# Reading the interface between a minibinder and a VOC family protein

The starting design was an 82-residue minibinder of five helices, modelled against a VOC family protein from Flavobacteriaceae. All structures and binding effects described here were predicted by computation, and none was measured in the laboratory.

Target sequence, possibly one domain of the protein: MNSLNIGQSLLTIKNKRMKNVINWFNLPSTDFNRAIKFYSEVLEIEMMRMPSPDGFENAFFSNPQNGGVSGSIGSNPQQKPGVEGATIYFDVNGRLDAVLDRVISNGGQIVMSKMNIGEFGTIAMATDTEGNLIGFHSAQ

Starting binder sequence: QKMSTLTRMLNGDEKAAEKAIRAMEKYAKEDPEFRKIYAKYYPKLAKMMEEGTSTIGTAKEFLYKLYKENPKAYEKFLKYLN

The binder's opening loop and helix 1 lay against target S52 to N58, while the backbone of binder L10 hydrogen-bonded to target W24, N26 and S72. Helices 2 and 3 held the target's N-terminal stretch, around I6 to N15, and the end of helix 3 reached target N66. Helices 4 and 5 covered a largely hydrophobic surface formed by target W24, M48, M50, P51 and F60.

Each variant was compared with the reference, meaning the best design up to that point, initially the starting design.

## 1. G12→Y and Y42→T

Binder G12 sat in a loop, grazing target W24 and N26. Binder Y42, on helix 3, lay against target I6, G7, Q8 and L10 and hydrogen-bonded to the Q8 backbone. With both changes introduced, the predicted verdict for binding was severe impairment.

The binder could no longer be placed reliably, leaving no new contacts to read. Tyrosine may have crowded the loop, or threonine may have been too small to replace the ring at position 42. Neither change was kept.

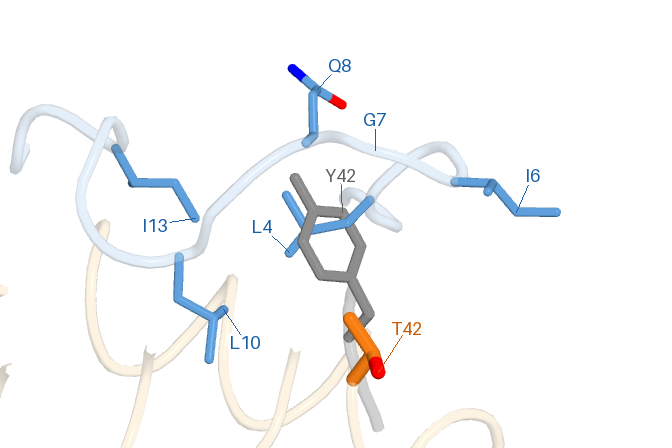
Binder Y42→T near target I6, G7, Q8 and L10, with the old side chain in gray, the new one in orange and target residues in blue. Here and below, any dashes link polar atoms that lie close in one sampled model; the text goes by what most predictions agree on, which may be fewer bonds.

## 2. T7→L and G57→N

Binder T7, on helix 1, hydrogen-bonded to target S52 and D54 and touched F56. Binder G57, on helix 4, only brushed target W24. Introduced together, these changes gave a predicted affinity that was badly compromised.

No trustworthy complex emerged, and the reference stood. Leucine lacks threonine's hydroxyl and may have suited the polar target loop poorly, although asparagine beside target W24 could also have been responsible.

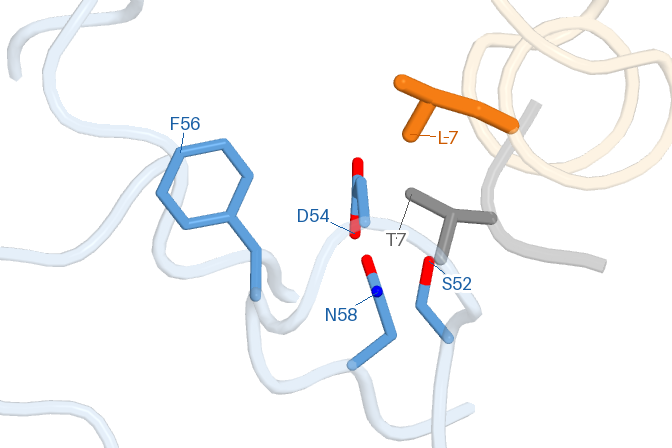
Binder T7→L beside target S52, D54, F56 and N58.

## 3. S4→A and T55→S

Binder S4, in the opening loop, hydrogen-bonded to target S52 and D54 and rested against P53. Binder T55, on helix 4, had marginal contact with target L11 and K14. Summed up briefly, the prediction was far worse.

The binding arrangement was again uncertain, and both changes were dropped. Alanine removed a hydroxyl that plausibly helped secure the target loop, but its effect could not be separated from that of losing the methyl group at binder position 55.

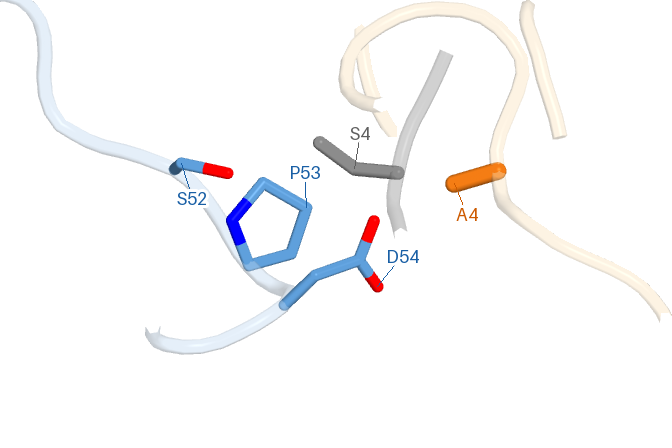
Binder S4→A beside target S52, P53 and D54.

## 4. Y38→F and L63→V

Binder Y38, on helix 3, touched target I6, and binder L63, on helix 4, touched target M50. Once both were changed, the computed verdict for binding was impairment.

Binder F38 reached target I6 and L10, and V63 still met target M50. Contacts shifted near the binder's N-terminus, where Q1 let go of target D54 and F56. The shorter valine may have covered the methionine less snugly, but the contacts offered no clear explanation. The reference was unchanged.

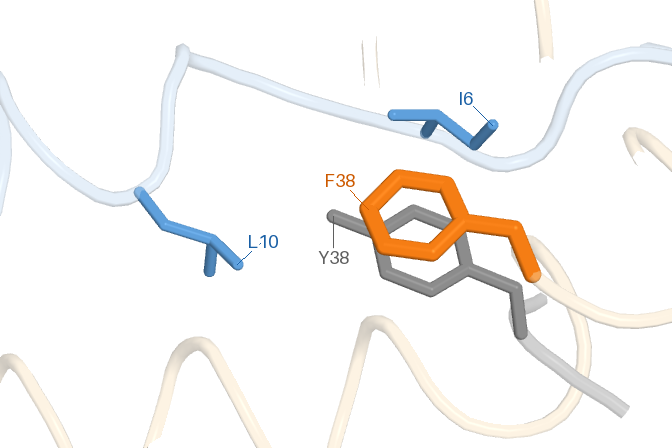
Binder Y38→F with target I6 and L10.

## 5. K47→E and L78→M

Binder K47, on helix 3, lay just within reach of target N66, while binder L78, on helix 5, skimmed target P51 and P53. Placed in the binder, the pair gave a modelled affinity that was improved.

Binder E47 now hydrogen-bonded to target N66, as did binder K44, and binder M48 settled against the same residue. M78 remained peripheral. Glutamate can accept a hydrogen bond from an asparagine amide and may also have steadied K44, one helical turn away, though neither change was tested alone. Both entered the new reference.

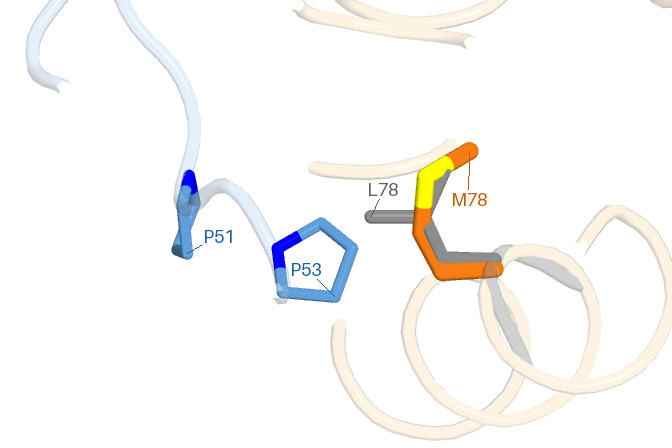
Binder L78→M near target P51 and P53.

## 6. K60→A and A73→L

Binder K60, on helix 4, lay across target W24 and F60 and hydrogen-bonded to target N63 and the F61 backbone. Binder A73, on helix 5, had no lasting target contact. In a word, the prediction was better.

A60 retained only the contact with target F60, and L73 stayed off the interface. Elsewhere, binder T7 and N11 gained hydrogen bonds to target N58. Burying a lysine's charge may have cost more than its bonds repaid, or leucine may have supported the binder's own fold. Both changes were carried forward.

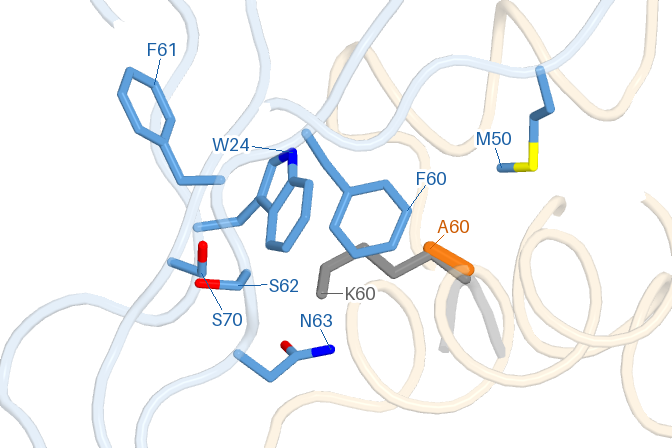
Binder K60→A among target W24, F60, F61 and N63.

## 7. G57→L

In the reference, binder G57 hydrogen-bonded through its backbone to target N63. With leucine introduced, the predicted verdict for binding was improvement.

L57 nestled against target W24, F60 and S70, and binder K44, E47 and E51 formed hydrogen bonds to the side chain of target N66. As the only change, leucine earned the credit. It probably filled a hydrophobic space beside the aromatic rings, and it also favors a helix more than glycine does. This variant became the reference.

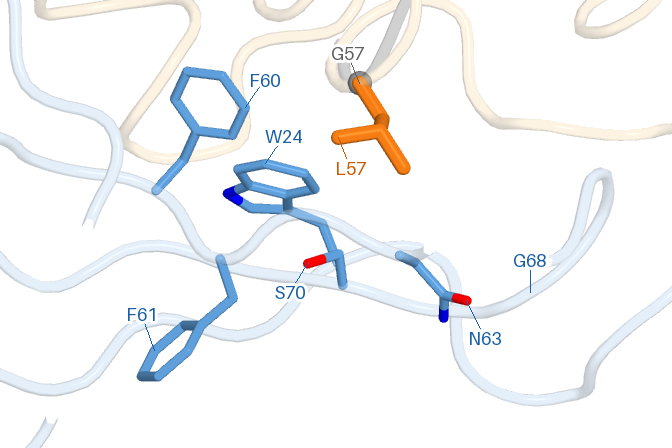
Binder G57→L among target W24, F60, N63 and S70.

## 8. E25→D and L57→S

Binder E25, on helix 2, hydrogen-bonded to target S9 and the backbone of target L10. Binder L57 contacted target W24, F60 and S70. Introduced into the binder, these changes gave a computed affinity that was compromised.

D25 held target S9 but lost the backbone bond, and S57 made only glancing contacts. A small polar serine probably left the aromatic patch underfilled, although the shorter acid may have contributed. Neither was retained.

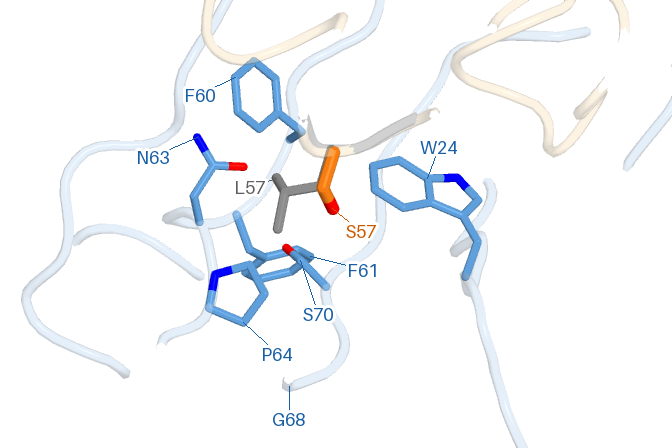
Binder L57→S among target W24, F60, N63, P64 and S70.

## 9. E47→K and L57→G

Both changes restored starting residues. Binder E47 had been hydrogen-bonded to target N66, and binder L57 had rested on target W24, F60 and S70. The one-word summary of the prediction was worse.

K47 found no stable partner on the target, and G57 returned to its backbone bond with target N63. Binder K44 and E51 also lost their bonds to the side chain of target N66. The result fitted the value of leucine seen in variant 7 but left the glutamate's share unresolved. The reference kept E47 and L57.

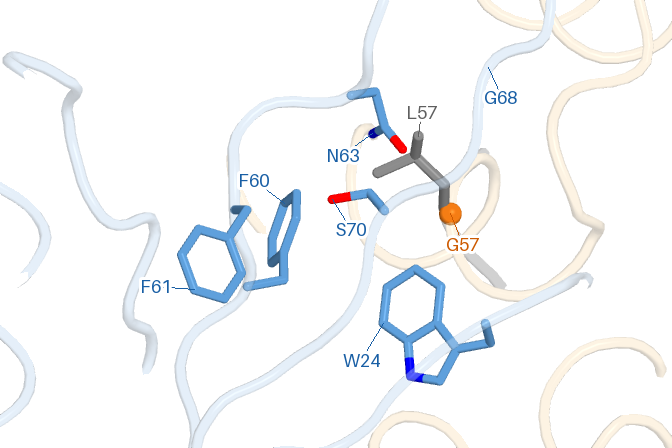
Binder L57→G among target W24, F60, N63 and S70.

## 10. M48→L and E51→K

On helix 3, binder M48 brushed target N66, while binder E51 leaned on it and hydrogen-bonded to it. With both replaced, the modelled verdict for binding was essentially no change.

L48 lightly touched target P64, Q65 and N66. K51 stayed against N66 and made a backbone-to-backbone bond with target G67. This edge apparently accommodated even a charge reversal, perhaps because the nearby target residues were uncharged. The reference stayed in place.

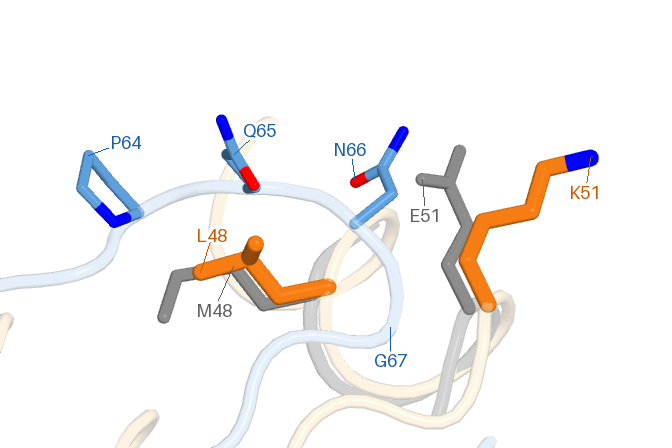
Binder E51→K and M48→L beside target P64, Q65, N66 and G67.

## 11. L10→R

Binder L10, on helix 1, bonded through its backbone to target W24, N26 and S72 and sat against target N58 and F60. Introduced alone, arginine gave a predicted affinity that was heavily compromised.

R10 added a hydrogen bond to target N58 and packing against S72 and G74. However, its backbone bond to target N26 disappeared, as did the bonds from binder N11 to target N58 and N76. The likely lesson was that new contacts could not pay for burying a bulky, charged group and disturbing its neighbors. Leucine was retained.

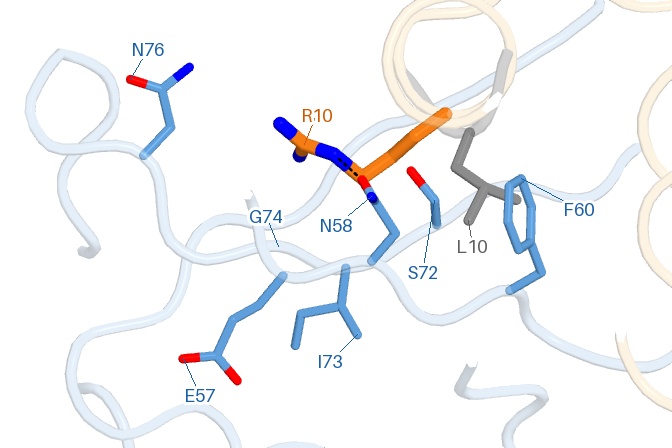
Binder L10→R among target N58, F60, S72, G74 and N76.

## 12. E25→W and E50→Q

Binder E25 hydrogen-bonded to target S9 and the backbone of target L10. Binder E50, on helix 3, used its own backbone to bond to target N15. In a word, the computed effect was neutral.

W25 spread over target I6, Q8 and S9 and bonded to the G7 backbone. Q50 preserved the bond to target N15 and touched I13. New packing may have offset the polar contacts lost at binder position 25. The pair was not adopted.

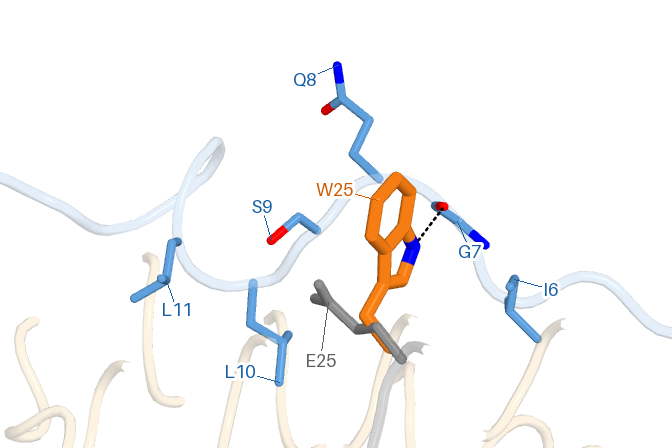
Binder E25→W along target I6, G7, Q8, S9 and L10.

## 13. I21→R and T53→V

Binder I21, on helix 2, pressed against target L10 and L11, and binder T53, in a loop, hydrogen-bonded to the backbone of target G67. When both changes were introduced, the predicted verdict for binding was impairment.

R21 made no persistent target contact, and binder E18 and R22 lost touch with target L11. V53 rested against target N66 and G67 without the hydrogen bond. Arginine probably suited the target's leucines poorly, but the missing threonine hydroxyl could also have mattered. Both changes were discarded.

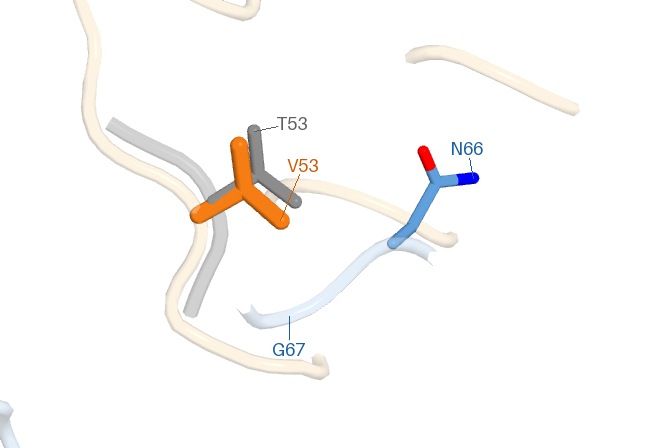
Binder T53→V beside target N66 and G67.

## 14. Y38→M and Y42→H

In the reference, binder Y38 only grazed target L10, whereas binder Y42 contacted target I6 and L10 and bonded to the Q8 backbone. Together, the replacements gave a modelled affinity that was roughly conserved.

M38 remained marginal, and H42 kept only the contact with target L10. The Q8 bond therefore seemed dispensable here. A ring at position 42 may have been enough, though the threonine in variant 1 was never tested alone for comparison. The reference did not change.

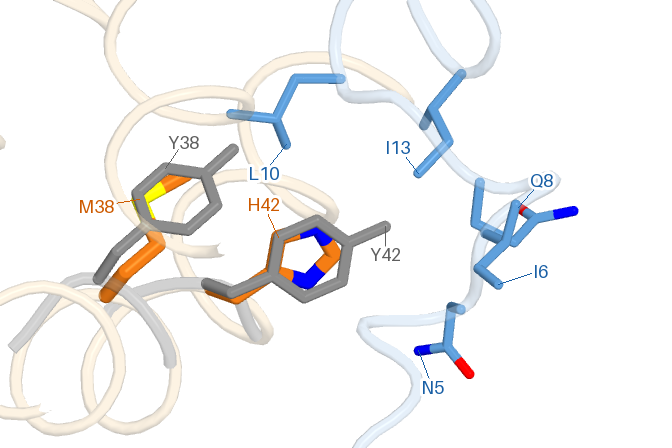
Binder Y42→H and Y38→M near target I6, Q8, L10 and I13.

## 15. E50→T

Binder E50 engaged target N15 through a backbone hydrogen bond. Put in a single word, the prediction for threonine was neutral.

T50 kept that bond and added contact with target I13, while binder Y64 lost contact with target M50. A bond made by the backbone probably explained why both glutamine and threonine were tolerated. E50 stayed in the reference.

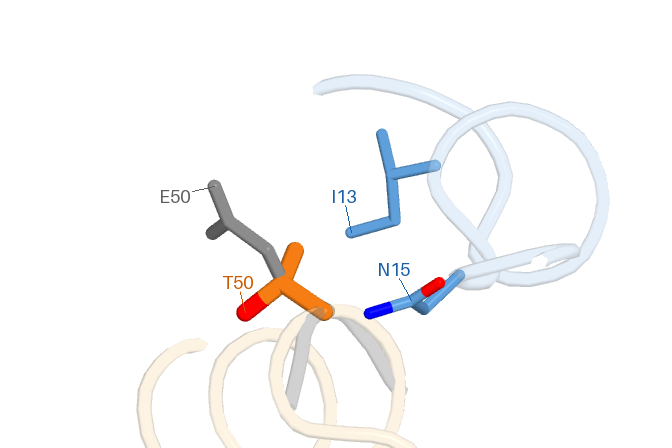
Binder E50→T beside target I13 and N15.

## 16. L57→A

Binder L57 occupied the space beside target W24, F60 and S70. With alanine introduced, the computed verdict for binding was impairment.

A57 touched target W24 and P64 but no longer packed against F60 or S70, and binder K44, E47 and E51 lost their bonds to target N66. Alanine is nonpolar and favors helices, so leucine's advantage probably came from its size and reach. Leucine stayed.

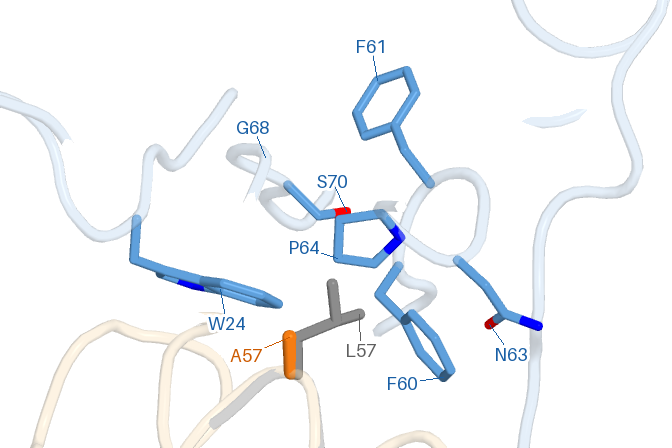
Binder L57→A among target W24, F60, P64 and S70.

## The best design

The best design was variant 7, which carried K47→E, G57→L, K60→A, A73→L and L78→M. It was predicted to bind far better than the starting design, and its interface was modelled with confidence.

Final binder sequence: QKMSTLTRMLNGDEKAAEKAIRAMEKYAKEDPEFRKIYAKYYPKLAEMMEEGTSTILTAAEFLYKLYKENPKLYEKFMKYLN

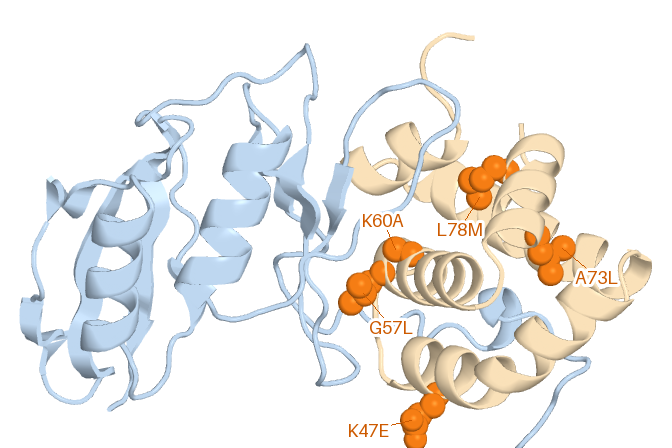
The whole final complex, with the target in pale blue, the binder in pale orange and side chains that differ from the start as orange spheres.

## What this target wants from a binder

The predictions favored nonpolar side chains of suitable size around target W24 and F60. The clearest evidence came from single changes: leucine outperformed glycine and alanine at binder position 57, and far outperformed arginine at position 10. Alanine at binder position 60 fitted this picture, although it was tested only in a pair. Nearby, binder L63, Y64, Y67 and Y74 covered target M50 and its neighbors with aliphatic and aromatic side chains.

More tentatively, because the changes were paired, the predictions favored small hydroxyl-bearing residues at binder positions 4 and 7, facing target S52 and D54. They also leaned toward glycine at binder position 12, a hydrophobic residue at 21 against target L10 and L11, and hydrogen-bonding partners at 47 and 53 for target N66 and G67. Binder positions 25, 38, 42, 48, 50 and 51 each tolerated at least one replacement without a predicted gain.

On this evidence, the things to avoid were a bulky charge at the hydrophobic contacts, a small residue at binder position 57, and removal of the hydroxyls near the binder's N-terminus.